A methionine on one of the target's helices sits in the middle of this binding site, with a leucine about a turn before it and an arginine about a turn after. The target is a resolvase/invertase-type recombinase catalytic domain-containing protein from Streptomycetaceae, and the sequence may represent just one domain.

Target sequence: MTIRATAPPLAFVYDRHLAGNKALLTMRARTCAAYADDQGWDVGGWFVDTGDAALLLNQRPNFERLMRAIAAADKERVRVCLVLDWDRISNDRAKRDILVRRLVGLGARVETCFGERVTPDDHRKSVSNPTGVPRHLPAPGRDALGVPLTGGWTG

Starting minibinder, 63 residues: QEIFRMKKGDTKLEVFEKPRKKGKSPKYFLRLTDPNGEIHPFMAKDEEMLEEFIEILVEVFKL

Predicted structure:
């Protein structure tokens, strides 16, 4: 019956931490946790790749673990890969697009803590449209000068 | 809109408030520019979290 509520979306948090102060990694994790809580999502796992090796696709063991977790999760739930910003996936646009395509190919949505998202439907539209390849995320022209700074939020 | 700023040398912390829907606390966005010029963004869900984040960044970056 309709009394059977669907489970909330299930978020899988991914982070990439090259080097530097561990406090920043912790603060990004807290940001992601707060974002998921505000959205009403459960968190299904935390996956972090570290070091300069994380710049290479085949040196991202925790991204591979993330993909396996998404693939194994209950398909009746909306599955979200949550990152702080797009840099957490990659600072290289081509590599980022490859990784995002892999995630949406599993049926997951990819979302940042600034409300930017790529869904399987949006990805399909982008692929069928030659101009639909993401150039930059977030979209230009969001409110407050700070919003575009993480993908355009820096001033 | 920017509501707070700290600077020491090349290190800068900027805080922005983003109003939310009626009945909701505003969200806060932080932008930390470290001594190497790298940008570290964060979001705090409320004023308590914002204060904690500012305290951490002040301690870590000697602001």
């Amino acid at each position: 019956m309709t009394i059977r509520a669907t489970a909330p979306p299930l978020a899988f948090v991914y982070d990439r931490h090259l080097a530097g102060n561990k406090a920043l990694l912790t603060m990004r994790a807290r940001t992601c946790a707060a974002y998921a809580d505000d959205q009403g999502w459960d968190v299904g796992g935390w996956f972090v790749d570290t070091g300069d090796a994380a710049l290479l696709l085949n040196q991202r063991p925790n991204f591979e673990r993330l993909m396996r977790a998404i693939a194994a999760a209950d398909k009746e739930r909306v599955r979200v890969c949550l990152v702080l910003d797009w840099d957490r996936i990659s600072n290289d646009r081509a590599k980022r697009d490859i990784l995002v395509r892999r995630l949406v190919g599993l049926g997951a949505r990819v979302e940042t803590c600034f409300g930017e998202r790529v869904t399987p439907d949006d990805h399909r539209k982008s692929v069928s449209n030659p101009t639909g390849v993401p150039r930059h995320l977030p979209a230009p022209g969001r409110d407050a000068l700070g919003v575009p700074l993480t993908g355009g939020w820096t001033g | 809109q920017e509501i707070f700023r700290m600077k020491k040398g090349d290190t800068k912390l900027e805080v922005f408030e983003k109003p939310r829907k009626k009945g909701k606390s505003p969200k806060y966005f932080l932008r930390l520019t470290d001594p190497n010029g790298e940008i570290h963004p964060f979001m705090a869900k409320d004023e308590e979290m914002l204060e904690e984040f500012i305290e951490i960044l002040v301690e870590v970056f000697k602001l």

The effect of each substitution is inferred from a prediction, so structures and outcomes alike are computed rather than measured.

The methionine is the target's M27. The binder surrounds it with F42 from strand 4 and F53, I56 and L57 from its helix. Binder E52 forms a salt bridge with target R30, while binder R20 and K27 pair with target D38. Each round alters the template, meaning the best design so far. Below, target residues are always labelled as such, and all others are the binder's.

## Round 1: M49D+F53L

Is the M49D+F53L variant's predicted binding stronger or weaker than the starting design's?

Result: Much weaker, so the starting design remains the template.

In the binder's helix, M49 lies against target R30 and A34, whereas aspartate only grazes the alanine. Leucine at 53 keeps target M27 but loses target R30. The binder shifts, breaking the backbone hydrogen bond from M43 to target T31. Shrinking two hydrophobic side chains probably leaves the target helix poorly covered, though this round cannot separate their effects.

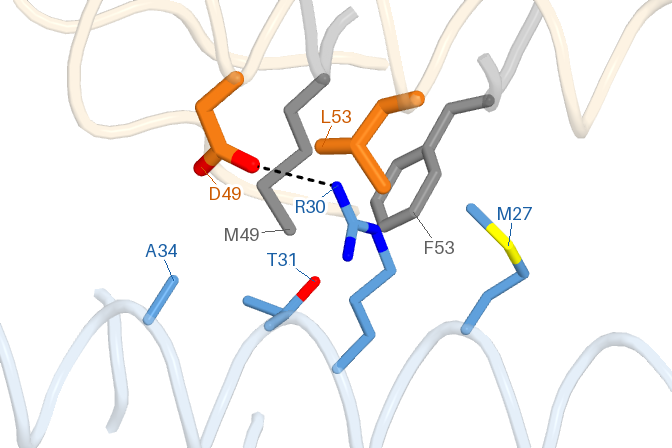
M49D+F53L near target M27, R30, T31 and A34, with old side chains gray, new ones orange and target residues blue. Here and below, any dashes link polar atoms that lie close in one sampled model; some don't hold up in repeat predictions, and the text doesn't count them.

## Round 2: E52I+F61Y

Does E52I+F61Y compromise recognition of the target?

Result: Yes, predicted recognition suffers, and neither substitution is kept.

Isoleucine at helix position 52 cannot replace glutamate's salt bridge and hardly reaches target R30. Tyrosine at 61 rests on target L24 just as phenylalanine does, making the lost charge pair the likelier cause.

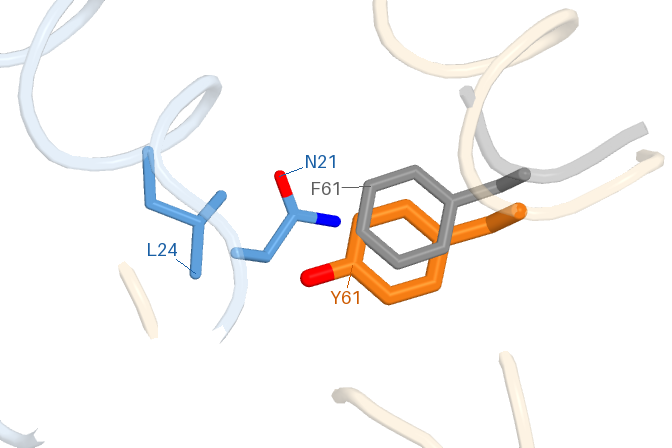
F61Y beside target N21 and L24.

## Round 3: Q1G+F29Y

How would binding shift if the binder took on Q1G+F29Y?

Result: It is predicted to strengthen, and both substitutions enter the template.

Position 1, in strand 1, has no lasting contact with the target in either form. On strand 3, F29 touches target F114 and W153, while tyrosine keeps only target F114 as the binder repositions. Its hydroxyl may favor a different ring placement, but the contacts do not explain the gain, and neither substitution is tested alone.

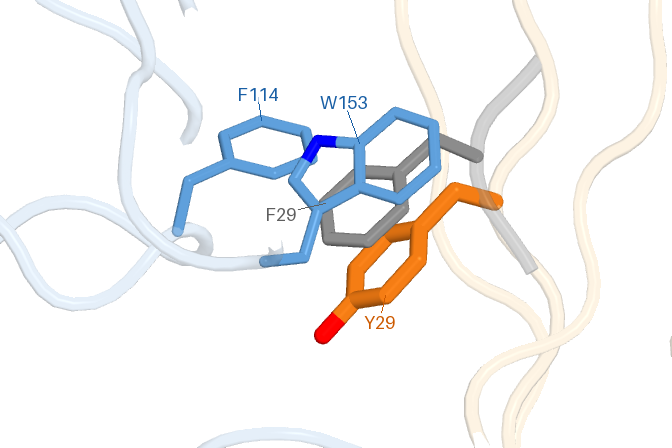
F29Y beside target F114 and W153.

## Round 4: M43L

Which word fits the M43L variant's predicted binding: stronger or weaker?

Result: Weaker, so M43 stays.

In the template, this strand 4 methionine lies against target A34 and Y35. Leucine preserves the backbone hydrogen bond to target T31, but the binder moves and the side chain meets target F114 instead. Branched leucine may fit here less easily than flexible methionine.

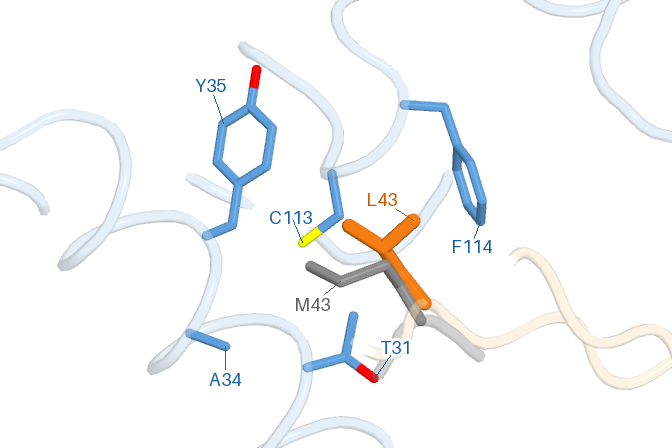
M43L among target T31, A34, Y35 and F114.

## Round 5: K27L

Does K27L impair recognition of the target?

Result: No, modelled recognition is about the same. The template is unchanged.

Leucine on strand 3 gives up lysine's salt bridge to target D38 and finds no stable partner as the binder shifts. That bridge appears dispensable, perhaps because R20 can pair with the same aspartate.

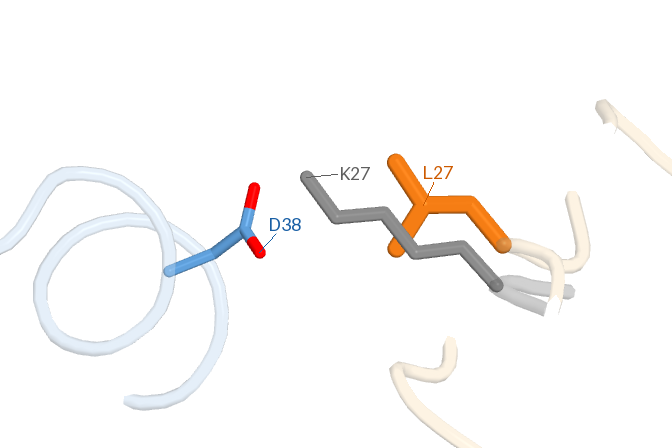
K27L near target D38.

## Round 6: K27R+E52R

What would happen to binding with K27R+E52R?

Result: It is predicted to weaken, and the pair is dropped.

Arginine at 27 maintains the salt bridge to target D38. Arginine at 52, however, puts a positive charge beside target R30. Turning attraction into repulsion is the probable cause, consistent with round 2.

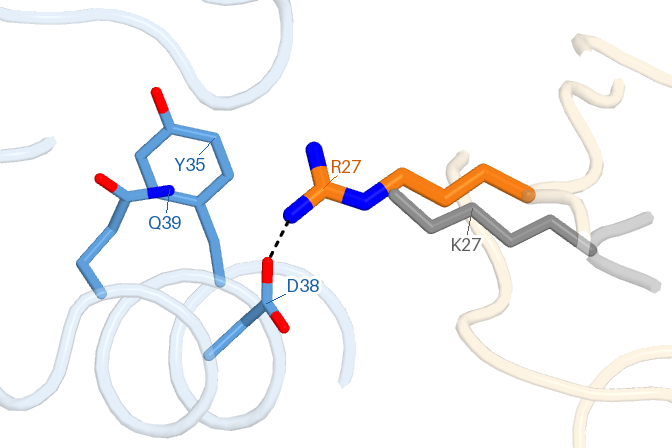
K27R beside target Y35, D38 and Q39.

## Round 7: K18I+F53L

Stronger or weaker: which describes predicted binding with K18I+F53L?

Result: Much weaker. Neither substitution carries forward.

On strand 2, isoleucine reaches target V147, where lysine has no steady partner. L53 still touches target M27 and R30. The binder shifts, gaining contacts at the target's C-terminal end while M43 leaves target A34 and Y35. New contacts evidently need not mean a better fit.

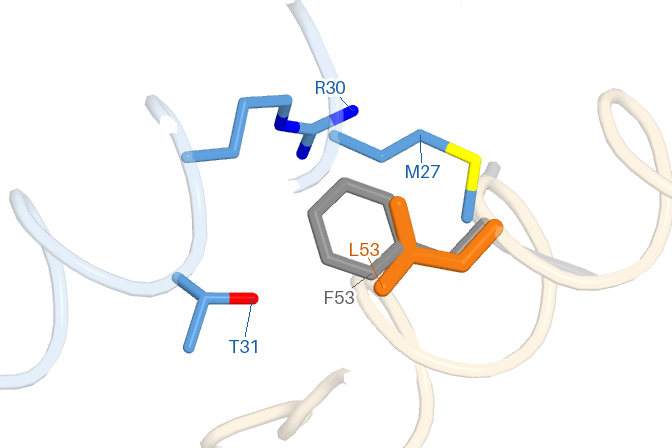
F53L beside target M27, R30 and T31.

## Round 8: F53L

Does F53L alone compromise recognition?

Result: Yes, predicted recognition falls sharply, so F53 stays.

Phenylalanine spans target M27 and R30, but leucine reaches only the methionine. The binder moves, with V60 sliding from target N21 to target A23. The broad aromatic ring probably fills the space along these long side chains better than leucine can. This substitution could by itself account for rounds 1 and 7.

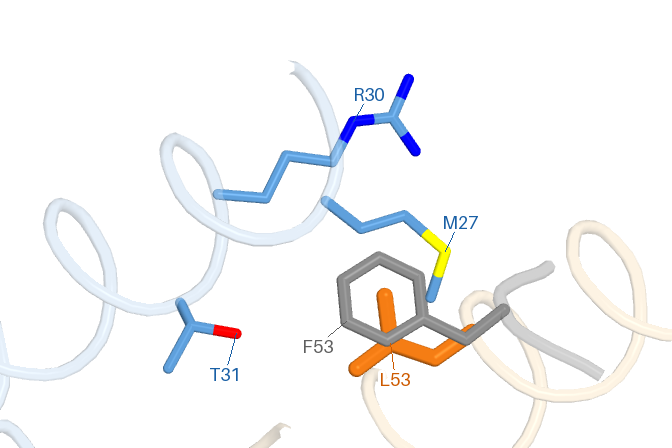
F53L with target M27, R30 and T31.

## Round 9: K18E

How would binding respond to K18E?

Result: It is predicted to stay about level, and the template keeps K18.

Glutamate gives this previously unengaged position a salt bridge to target R142, and the binder shifts. A charge pair may gain little once the cost of shedding water is paid.

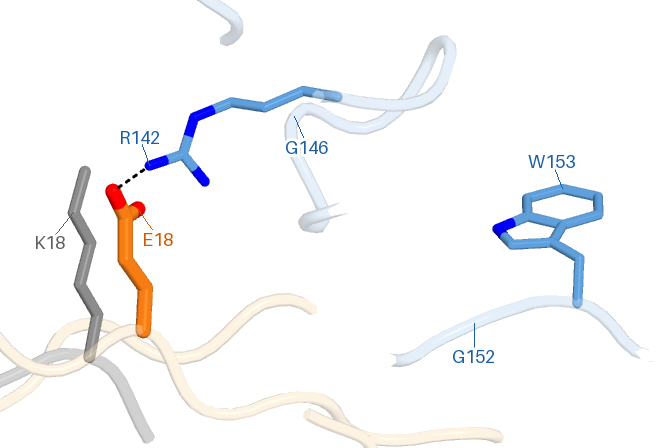
K18E near target R142 and W153.

## Round 10: F16Y

Is the F16Y variant's predicted binding stronger or weaker?

Result: Neither; about equal. F16 is retained.

Although the binder's placement changes, neither ring at this strand 2 position holds a consistent contact with the target. The added hydroxyl seems to have nothing to engage.

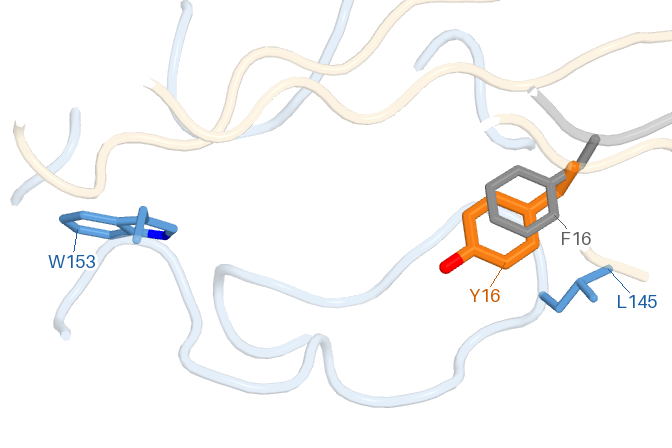
F16Y near target L145 and W153.

## Round 11: Y29M+P41L

Does Y29M+P41L compromise recognition of the target?

Result: Yes, modelled recognition is far poorer, and both substitutions are discarded.

Methionine at 29 trades target F114 for target W153. On strand 4, P41 sits against target L84 and F114, while leucine holds only the latter. As the binder moves, R31 gains a hydrogen bond to the backbone of target P148, and M43 leaves target A34 and Y35. Proline's compact ring may suit this hydrophobic patch, but either substitution could be responsible.

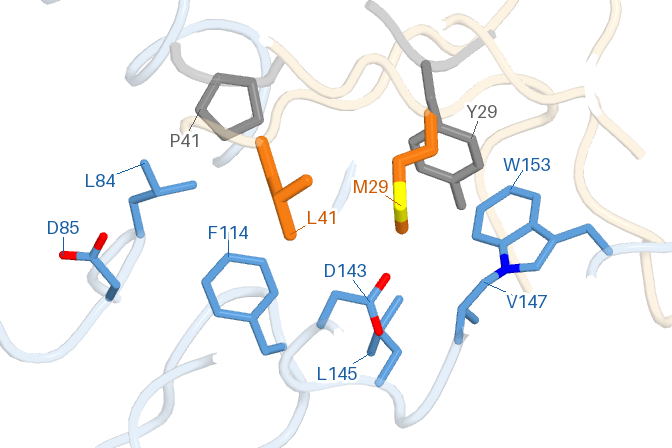
Y29M+P41L among target L84, D85, F114 and W153.

## Round 12: P41K+F53L

How would binding change if the binder carried P41K+F53L?

Result: It is predicted to weaken greatly, so the template stands.

The binder shifts, with lysine at 41 keeping target F114 but losing target L84, and L53 losing target R30. A charge seems ill suited to that nonpolar patch, yet F53L is so damaging alone that lysine's share is unknown.

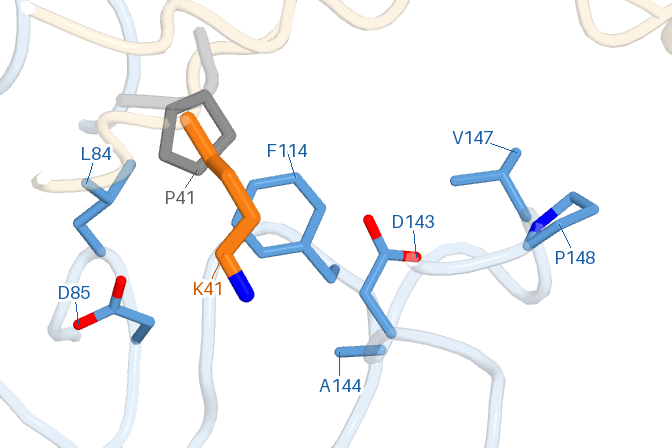
P41K near target L84, D85 and F114.

## Round 13: I56A

Which word suits predicted binding with I56A: stronger or weaker?

Result: Neither; about equal. I56 remains.

Isoleucine leans on target M27 from the binder's helix, and alanine only brushes it. Bulk here appears optional, possibly because F42, F53 and L57 already enclose the methionine.

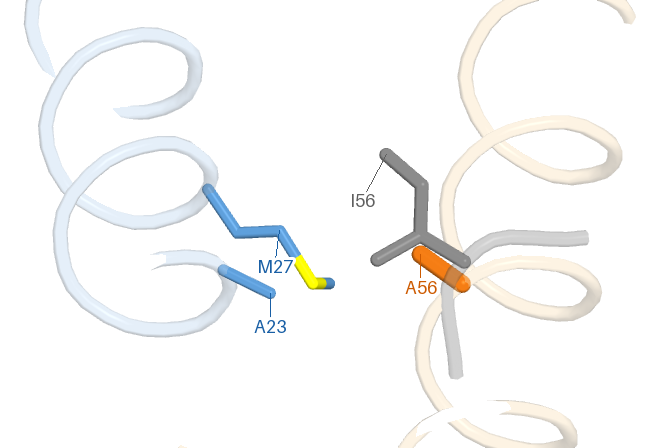
I56A beside target A23 and M27.

## Round 14: E52P

Does E52P impair recognition of the target?

Result: Yes, predicted recognition declines, so E52 stays.

Proline loses the salt bridge to target R30 and makes no lasting contact in its place. It may also strain the helix, but the missing charge pair is the feature shared by every variant at 52.

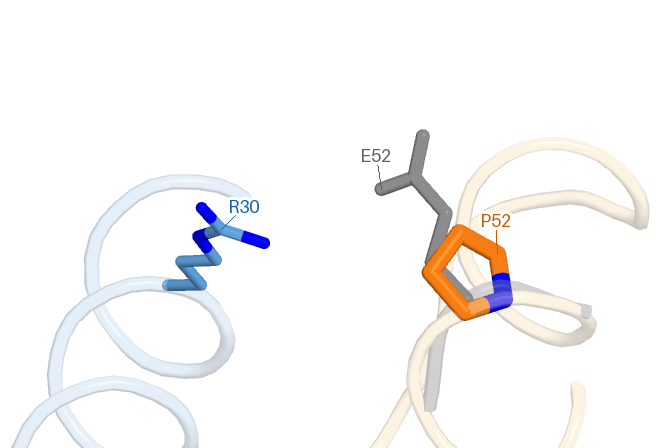
E52P near target R30.

## Round 15: M49I+L57I

How would binding shift with M49I+L57I?

Result: It is predicted to weaken sharply, and neither substitution is adopted.

Isoleucine at 49 loses target A34 and only skims target R30, while position 57 still meets target M27. The binder moves, separating K45 from target A34 and V60 from target N21. Methionine's reach may matter, or two β-branched residues may disturb the helix. Their effects are not separated.

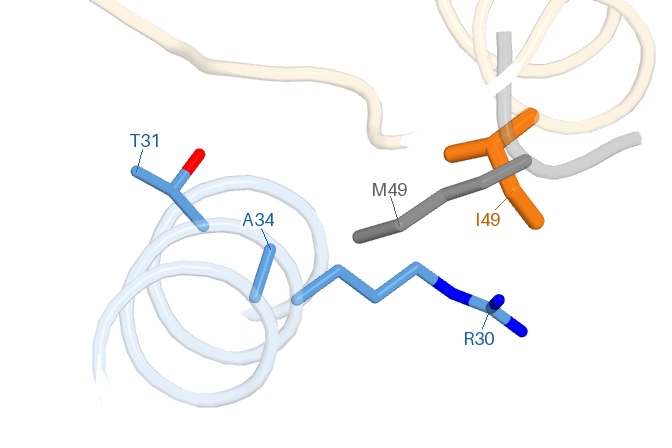
M49I beside target R30, T31 and A34.

## Round 16: Y29P

Is predicted binding stronger or weaker with Y29P?

Result: Stronger, and Y29P joins the template.

Proline gives up tyrosine's contact with target F114 and only grazes target W153. The binder resettles, so that P41 also reaches target D85 and M43 moves from target A34 and Y35 to target F114. Removing the large ring may let strand 4 sit better. A similar contact swap at 43 accompanies a loss in round 4, so that swap alone cannot explain the gain.

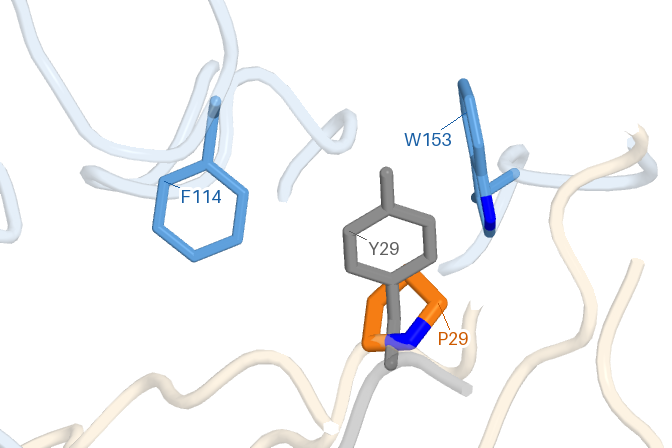
Y29P beside target F114 and W153.

## What the target wants

The best design carries Q1G+F29P relative to the start. It is predicted to bind far better, with a confidently modelled interface in which F16 and K18 now lie against target W153.

Final sequence: GEIFRMKKGDTKLEVFEKPRKKGKSPKYPLRLTDPNGEIHPFMAKDEEMLEEFIEILVEVFKL

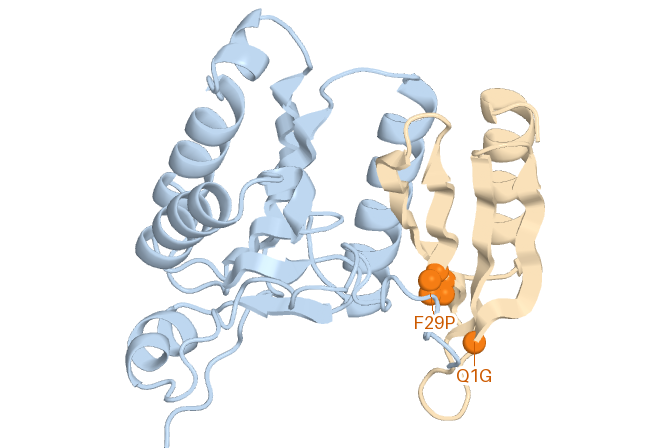
The final complex, with the target pale blue, the binder pale orange and side chains that differ from the start as orange spheres.

The predictions favor hydrophobic cover over the target helix, most clearly phenylalanine at 53 across target M27 and R30. F42 also covers target L24, M27 and R28, though it is never varied. They favor a negative charge at 52, facing target R30, and flexible methionine at 43, whose backbone bonds to target T31. Methionine at 49 and proline at 41 look worth keeping, although that evidence comes only from paired substitutions. At 29, compact proline fares better than either aromatic residue tried.

Positions 16, 18, 27 and 56 tolerate the substitutions tested on an earlier template. The predictions argue against shrinking F53 to leucine, removing or reversing the charge at 52, and assuming that a branched hydrophobic residue can stand in for an interface methionine.